A nanobody against a Methanobacterium ThiamineS protein

A methionine at the end of a helix was the most distinctive residue of this site on the ThiamineS protein from Methanobacterium. It shared the site with strand valines and several polar and charged side chains.

Target sequence: MKINVKVGNNEDTVTISGEKTIKDLLESMEIAAETVVVKKNDYIVIDEEILEDGDSIEVIQVIYGG

Starting nanobody (VHH) sequence: ELQLVESGGGLVQAGGSLTVSCAASGDTQSIFRMGWSRQAPGKERELVAEIHVLGGINYADTVKGRFTISRDNAKNTLYLQMNSLKPEDTAMYYCAAATDVTPPGRFDHWGQGTQVTVSG

Predicted structure:
Amino acid sequence: MKINVKVGNNEDTVTISGEKTIKDLLESMEIAAETVVVKKNDYIVIDEEILEDGDSIEVIQVIYGG
Amino acid sequence: ELQLVESGGGLVQAGGSLTVSCAASGDTQSIFRMGWSRQAPGKERELVAEIHVLGGINYADTVKGRFTISRDNAKNTLYLQMNSLKPEDTAMYYCAAATDVTPPGRFDHWGQGTQVTVSG
């Protein structure tokens, strides 16, 4: 399957075989789950969410403060 | 079918520089990660550097500050710029790729290798 992934200013299509989760994706990119918010198709999701063909994934860095 | 072809290896004096290249052809749209590994005679193959499609880069501690990995997406070409070369860098350098979401350092396609020999 193919998904679109955006991290900061970087965006690309990623090919995935088998069942994988948001956690698998974050680990492959060496991103700590506690440092980001992930949107799947514009909805905030948890890292156990399963990736589906055609998903649009956006990884947003969490910044504390005002 | 994904194919990887390395080039640019050769003989260089210690302290010198060399750029090796890897041309990817075939099913290049599935590439998630590319990297360079090396194997010296009598040693295990070791990861040198890697880059994934969303911009993450890793280097082995032994090459940090001396080697630079880069990728030309338009030409599907991976580069390794090697500066301040040492005799210890002498090895066969392999281009590698992962065509799936894999842990760092995990590859499923490999090139034939290009020899880099550092004298001095």
């Amino acid at each position: 399957m193919k998904i679109n992934v955006k991290v900061g200013n970087n965006e690309d299509t990623v090919t995935i075989s088998g069942e994988k989760t948001i956690k698998d994706l974050l680990e492959s990119m060496e991103i700590a789950a506690e440092t980001v918010v992930v949107k799947k198709n514009d909805y905030i999701v948890i890292d156990e969410e399963i990736l589906e063909d055609g998903d649009s994934i956006e990884v947003i860095q969490v910044i504390y403060g005002g | 079918e994904l194919q990887l072809v390395e080039s640019g290896g050769g003989l260089v004096q210690a302290g010198g520089s060399l750029t090796v290249s890897c041309a990817a052809s075939g099913d290049t749209q599935s590439i998630f990660r590319m990297g360079w590994s090396r194997q010296a005679p009598g040693k295990e193959r070791e990861l040198v550097a890697e880059i994934h499609v969303l911009g993450g880069i890793n280097y082995a501690d032994t090459v940090k500050g001396r080697f630079t990995i880069s990728r030309d997406n338009a030409k599907n070409t991976l580069y390794l710029q090697m500066n301040s070369l040492k005799p210890e860098d002498t090895a066969m350098y392999y281009c590698a790729a992962a065509t799936d979401v894999t842990p760092p350092g995990r590859f499923d396609h490999w090139g034939q290798g290009t020899q880099v020999t550092v004298s001095g």

The structures and binding effects described here, however plausible, were computed and never measured. Residues are numbered sequentially along each chain, without an antibody scheme.

At the start, the binder's CDR1 laid F32 against target V14 and S28, and its CDR2 brought H52 and L54 to the methionine, M29. In CDR3, binder V101 met target I16, K20 and L25. Each design was made from the best one so far, called the parent, and compared with it.

The G56R variant was predicted to leave the binder less able to bind the target. Binder G56, in CDR2, had no lasting contact with the target, and with arginine there the complex could not be modelled reliably. Lost contacts did not explain the result, though the loop may have needed glycine's small size or flexibility.

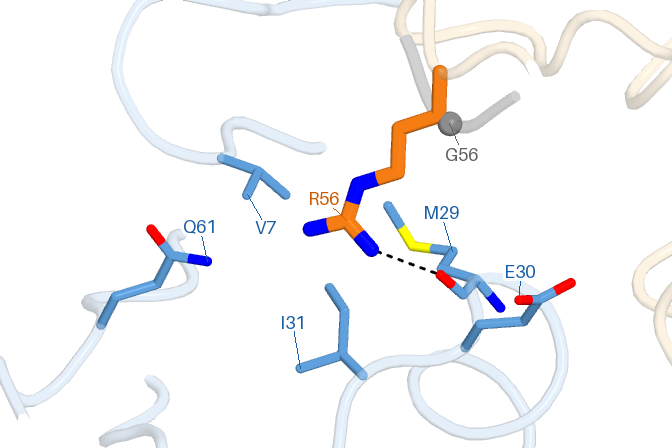
G56R near target V7, M29, E30 and I31, with the old side chain in gray, the new one in orange and target residues in blue. Here and below, any dashes link polar atoms that lie close in one sampled model; the text counts only contacts that most of the models share.

The computed affinity of the S30N and G56R design, set against the parent, came out behind. Binder S30 in CDR1 had rested on target T15, and the edited binder found no dependable placement. Since G56R had already done harm alone, this said little about S30N. The starting design remained the parent.

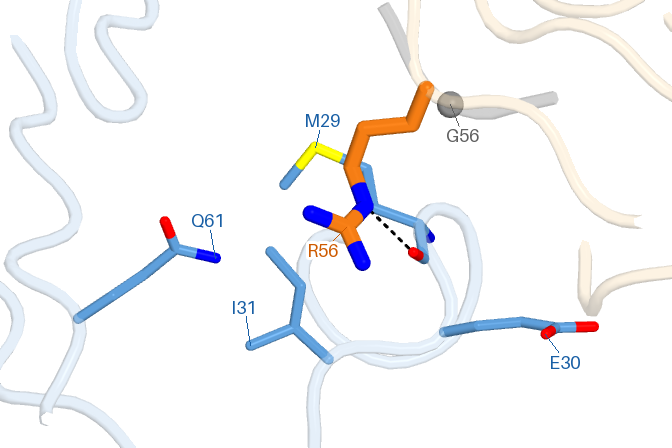
G56R with target M29, E30, I31 and Q61.

Put simply, S30N with D100E was predicted to make the binder stick more tightly. Binder N30 left target T15 and hydrogen bonded to K2. In CDR3, D100 had packed against target I16 and S17, hydrogen bonded to S17 and formed a salt bridge with K20. The longer E100 lost that bridge and the bond to the S17 backbone, but still bonded to S17 and now lay against T15. Binder V101 also gained contact with target V14. The loop may have settled better along the strand, but neither edit could be credited alone. Both were carried forward.

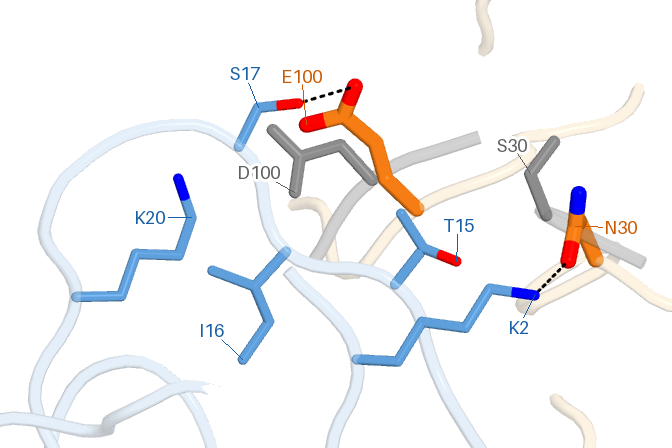
D100E and S30N with target K2, T15, I16, S17 and K20.

The next edit was E100L, and the binder's predicted hold on the target became far looser. Glutamate had touched target T15 and hydrogen bonded to S17, whereas the leucine design gave no trustworthy complex. A leucine side chain cannot make that bond, which suggested that this position needed a polar group.

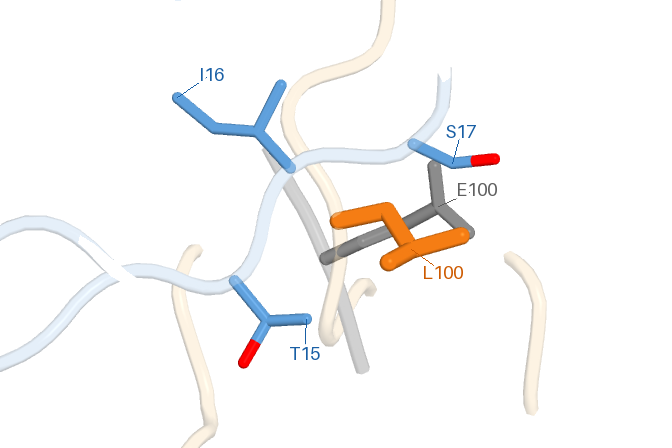
E100L beside target T15, I16 and S17.

The H52L, V53F and L54Y variant was expected to leave the binder better able to bind. Binder L52 stayed against target M29, as histidine had. Where V53 had reached only target D12, F53 also covered V5, V14 and M29. Binder Y54 gave up target V5 and E11, kept V7, M29 and its backbone bond to N10, and added contact with I31 and a hydrogen bond to the M29 backbone. Binder F32 now reached M29 too, while N30 exchanged target K2 for bonds to D12 and the T13 backbone. Fuller burial of the methionine and valines was a likely reason for the gain. All three edits entered the parent, their separate shares unknown.

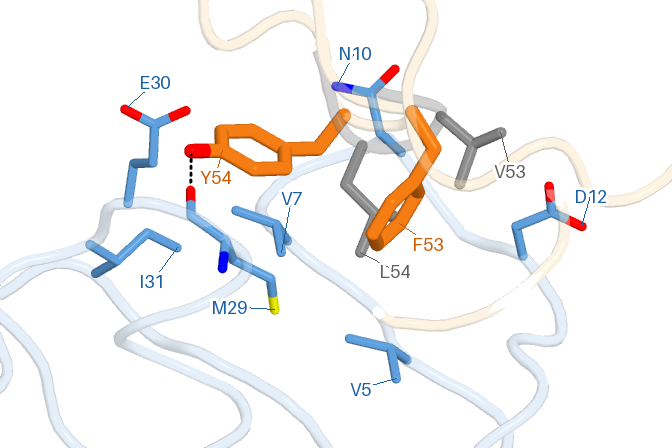
L54Y and V53F with target V5, V7, N10, D12, M29 and I31.

Against this new parent, the modelled affinity of L52D with Y54L came out far behind. Binder L52 and Y54 had both lain against target M29, and no credible bound arrangement emerged without them. Placing a charged aspartate against methionine was probably costly, but the return to leucine also removed tyrosine's ring and hydroxyl, so the blame could not be divided.

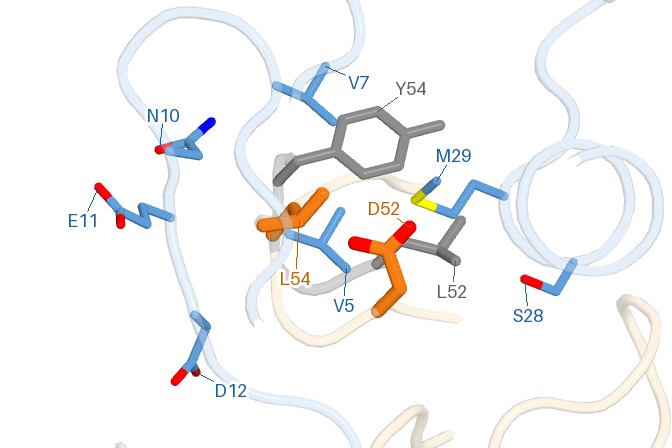
Y54L and L52D with target V5, V7, N10, S28 and M29.

In short, V101Q was predicted to make the binder stick far less tightly. Binder V101 had sat among target V14, I16, K20 and L25, its backbone hydrogen bonded to that of T15. The glutamine design could not be placed with any certainty. Its amide was presumably ill suited to a patch made mostly of hydrocarbon.

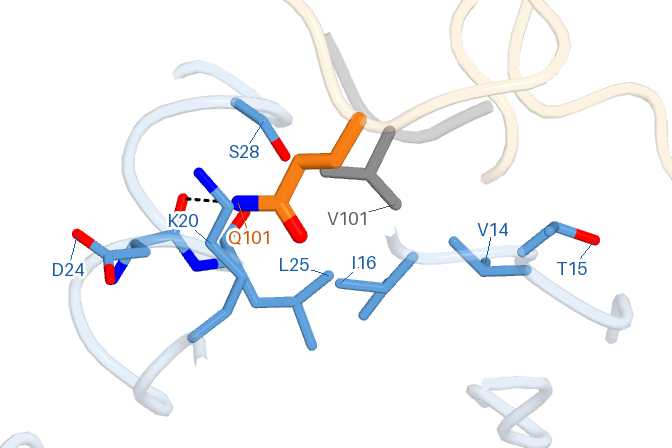
V101Q among target V14, I16, K20 and L25.

With F32L in CDR1, the computed hold on the target was looser. Leucine kept target V14 and M29 but lost S28. Binder R33, F53 and P104 picked up contacts with target S28, E11 and E27, respectively. However, R33 lost its salt bridge to target E30, F53 left V14, and N30 lost its bond to the T13 backbone. The larger ring seemed both to fill space and to position its neighbours.

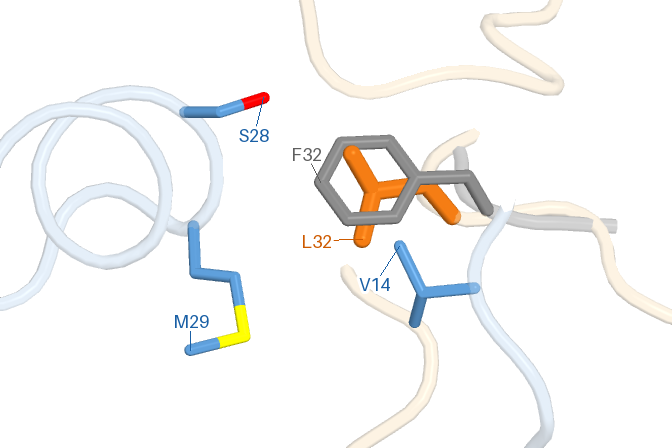
F32L with target V14, S28 and M29.

The F53N variant was predicted to leave the binder far less able to bind. The phenylalanine had spanned target V5, D12, V14 and M29, and no reliable complex was found with asparagine. A short polar side chain probably could not cover this largely nonpolar surface between strands and helix.

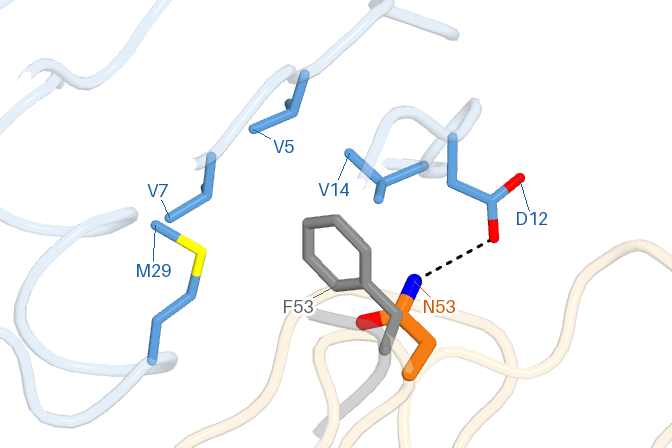
F53N with target V5, V7, D12, V14 and M29.

The expected affinity of N30E with F53V fell far behind the parent's, and the binder's placement became uncertain. Binder N30 had bonded to target D12 and the T13 backbone, so glutamate may have been repelled by D12. Valine, though nonpolar, probably lacked the reach of F53 toward target V5, V14 and M29. Either edit could have been responsible.

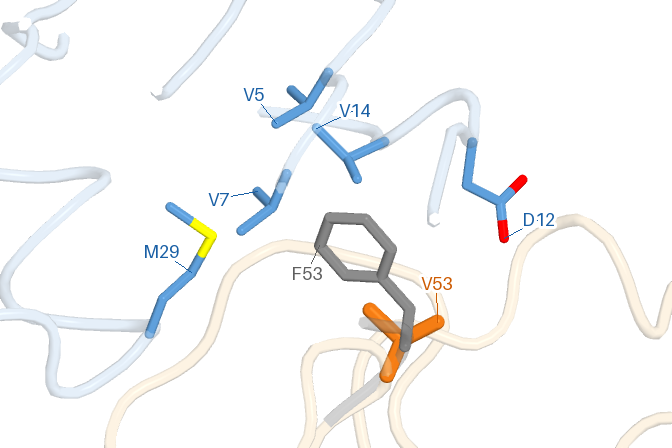
F53V with target V5, V7, D12, V14 and M29.

Put plainly, V101S made the modelled binder stick far less tightly. No convincing complex replaced the one in which valine met target V14, I16, K20 and L25. Serine is small where glutamine is long, so their shared result pointed to a need for nonpolar packing here.

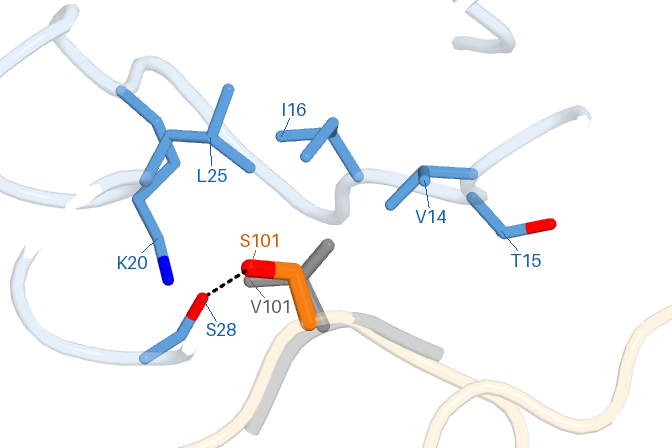
V101S among target V14, I16, K20 and L25.

The edit P104G made the predicted hold far looser. This CDR3 proline had leaned on target E30, while glycine made no persistent contact. Binder N58 also lost its packing against E30, and binder N30 lost its bonds to target D12 and T13. Such scattered losses suggested that proline's stiffness helped set how the whole binder sat.

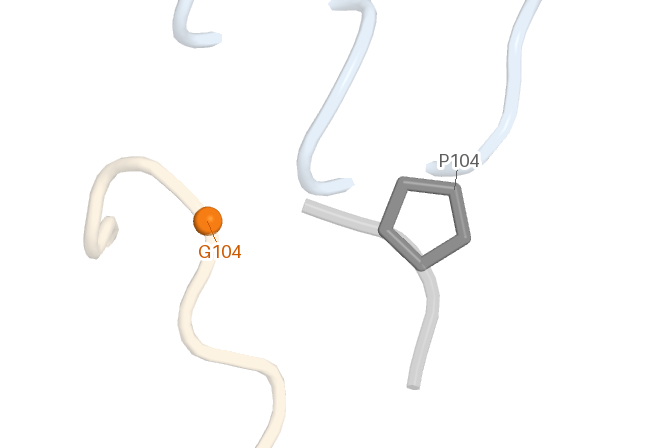
P104G, with the old binder laid onto the new pose and no target residue near enough to draw.

The T99Q, V101Y and T102N variant was expected to leave the binder much less able to bind. In the parent, binder T99 had only grazed target T15, V101 had occupied the patch around I16 and L25, and T102 had made a backbone hydrogen bond to S28. The new design had no well-defined binding position. Tyrosine may have been too bulky, but it was not tested alone.

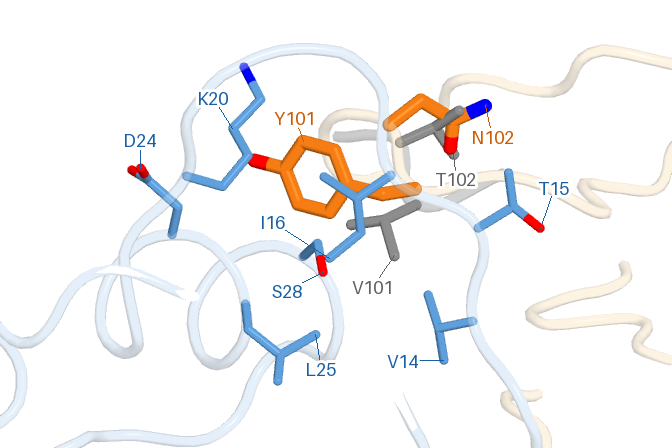
V101Y and T102N with target V14, I16, K20, L25 and S28.

The computed affinity of V101L, set against the parent, came out ahead. Leucine kept valine's contacts with target V14, I16, K20 and L25 and the backbone bond to T15, and it also reached S28. Binder N30 lost its bond to the target T13 backbone. A somewhat longer side chain that was still aliphatic apparently filled the space better, and L101 was carried forward.

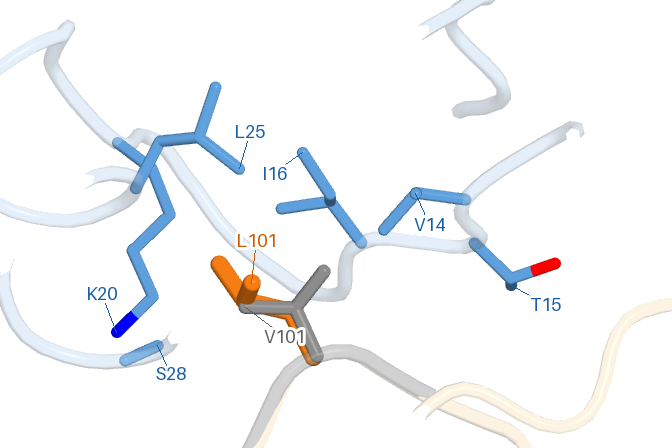
V101L among target V14, I16, K20, L25 and S28.

Simply put, E50A was predicted to make the binder stick more tightly. Binder E50 in CDR2 had sat close to target E30, bringing negative charges together. Alanine made no regular contact with the target, so the gain most likely came from removing repulsion. A50 joined the parent.

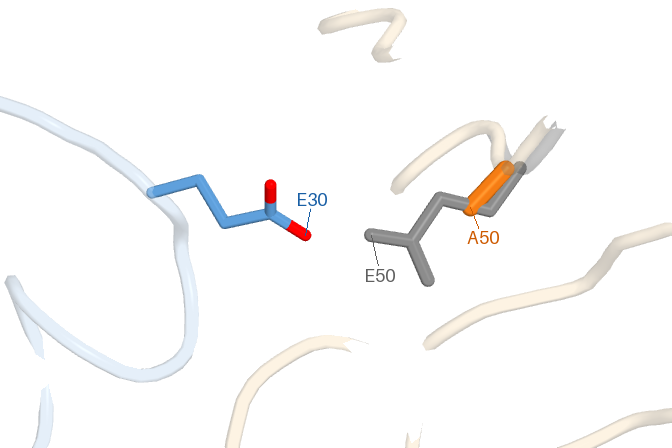
E50A near target E30.

With R33N, L101I and P103N together, the modelled hold was far looser, and no dependable complex remained. Binder R33 had bonded to the target S28 backbone and formed a salt bridge with E30, which neutral asparagine could not reproduce. Binder L101 had filled the patch around target I16 and L25, and isoleucine branches differently. Binder P103 had only brushed S28 but may have stiffened CDR3. The effects could not be separated.

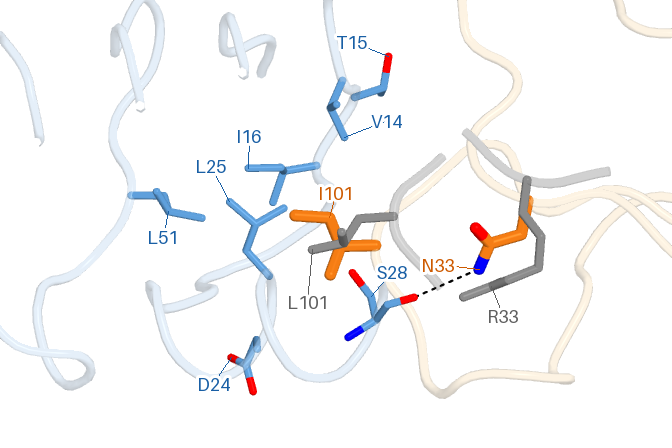
L101I and R33N with target V14, I16, D24, L25 and S28.

The L52F, Y54N and L101I variant was predicted to leave the binder far less able to bind, and it could not be seated reliably. Phenylalanine may have crowded target M29 where L52 had fitted, and asparagine probably could not span target V7, M29 and I31 as Y54 had. L101I again altered the side chain facing target I16 and L25, but its own effect remained unknown. The parent was kept.

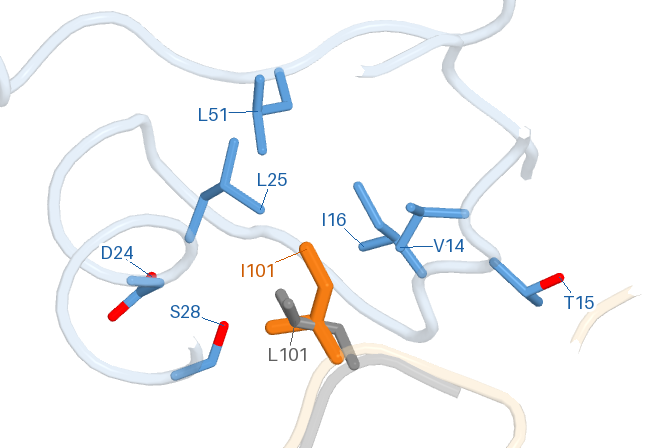
L101I with target V14, I16, D24, L25 and S28.

The best design carried S30N, E50A, H52L, V53F, L54Y, D100E and V101L. It was predicted to bind far better than the starting nanobody, and its interface was modelled with confidence.

Final sequence: ELQLVESGGGLVQAGGSLTVSCAASGDTQNIFRMGWSRQAPGKERELVAAILFYGGINYADTVKGRFTISRDNAKNTLYLQMNSLKPEDTAMYYCAAATELTPPGRFDHWGQGTQVTVSG

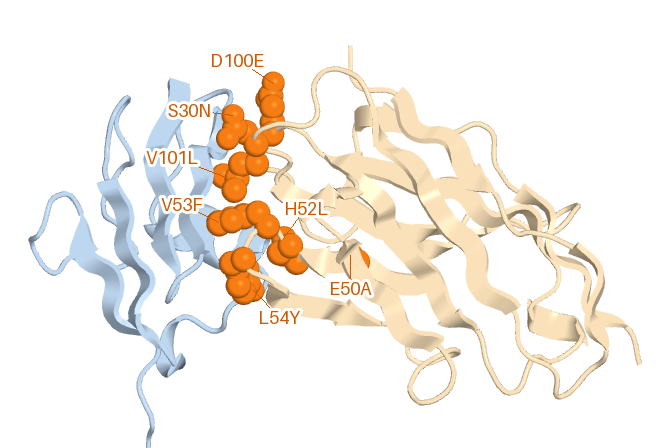
The whole final complex, with the target in pale blue, the binder in pale orange and side chains that differ from the start as orange spheres.

The predictions favored a binder that covered target M29 and the nearby valines with nonpolar and aromatic side chains: phenylalanine at 32 and 53, accompanied by leucine at 52 and tyrosine at 54. At binder position 101, facing target V14, I16 and L25, they favored an aliphatic residue, with leucine ahead of valine. Around this core they favored E100 bonding to target S17, a rigid proline at 104, and glycine over arginine at 56. Near target E30 they preferred a neutral alanine at 50. Binder N30 and R33 supplied polar contacts, though neither was edited alone. The things to avoid were polar side chains at 53 or 101, a smaller one at 32, a nonpolar one at 100, glycine at 104, and a negative charge facing target E30.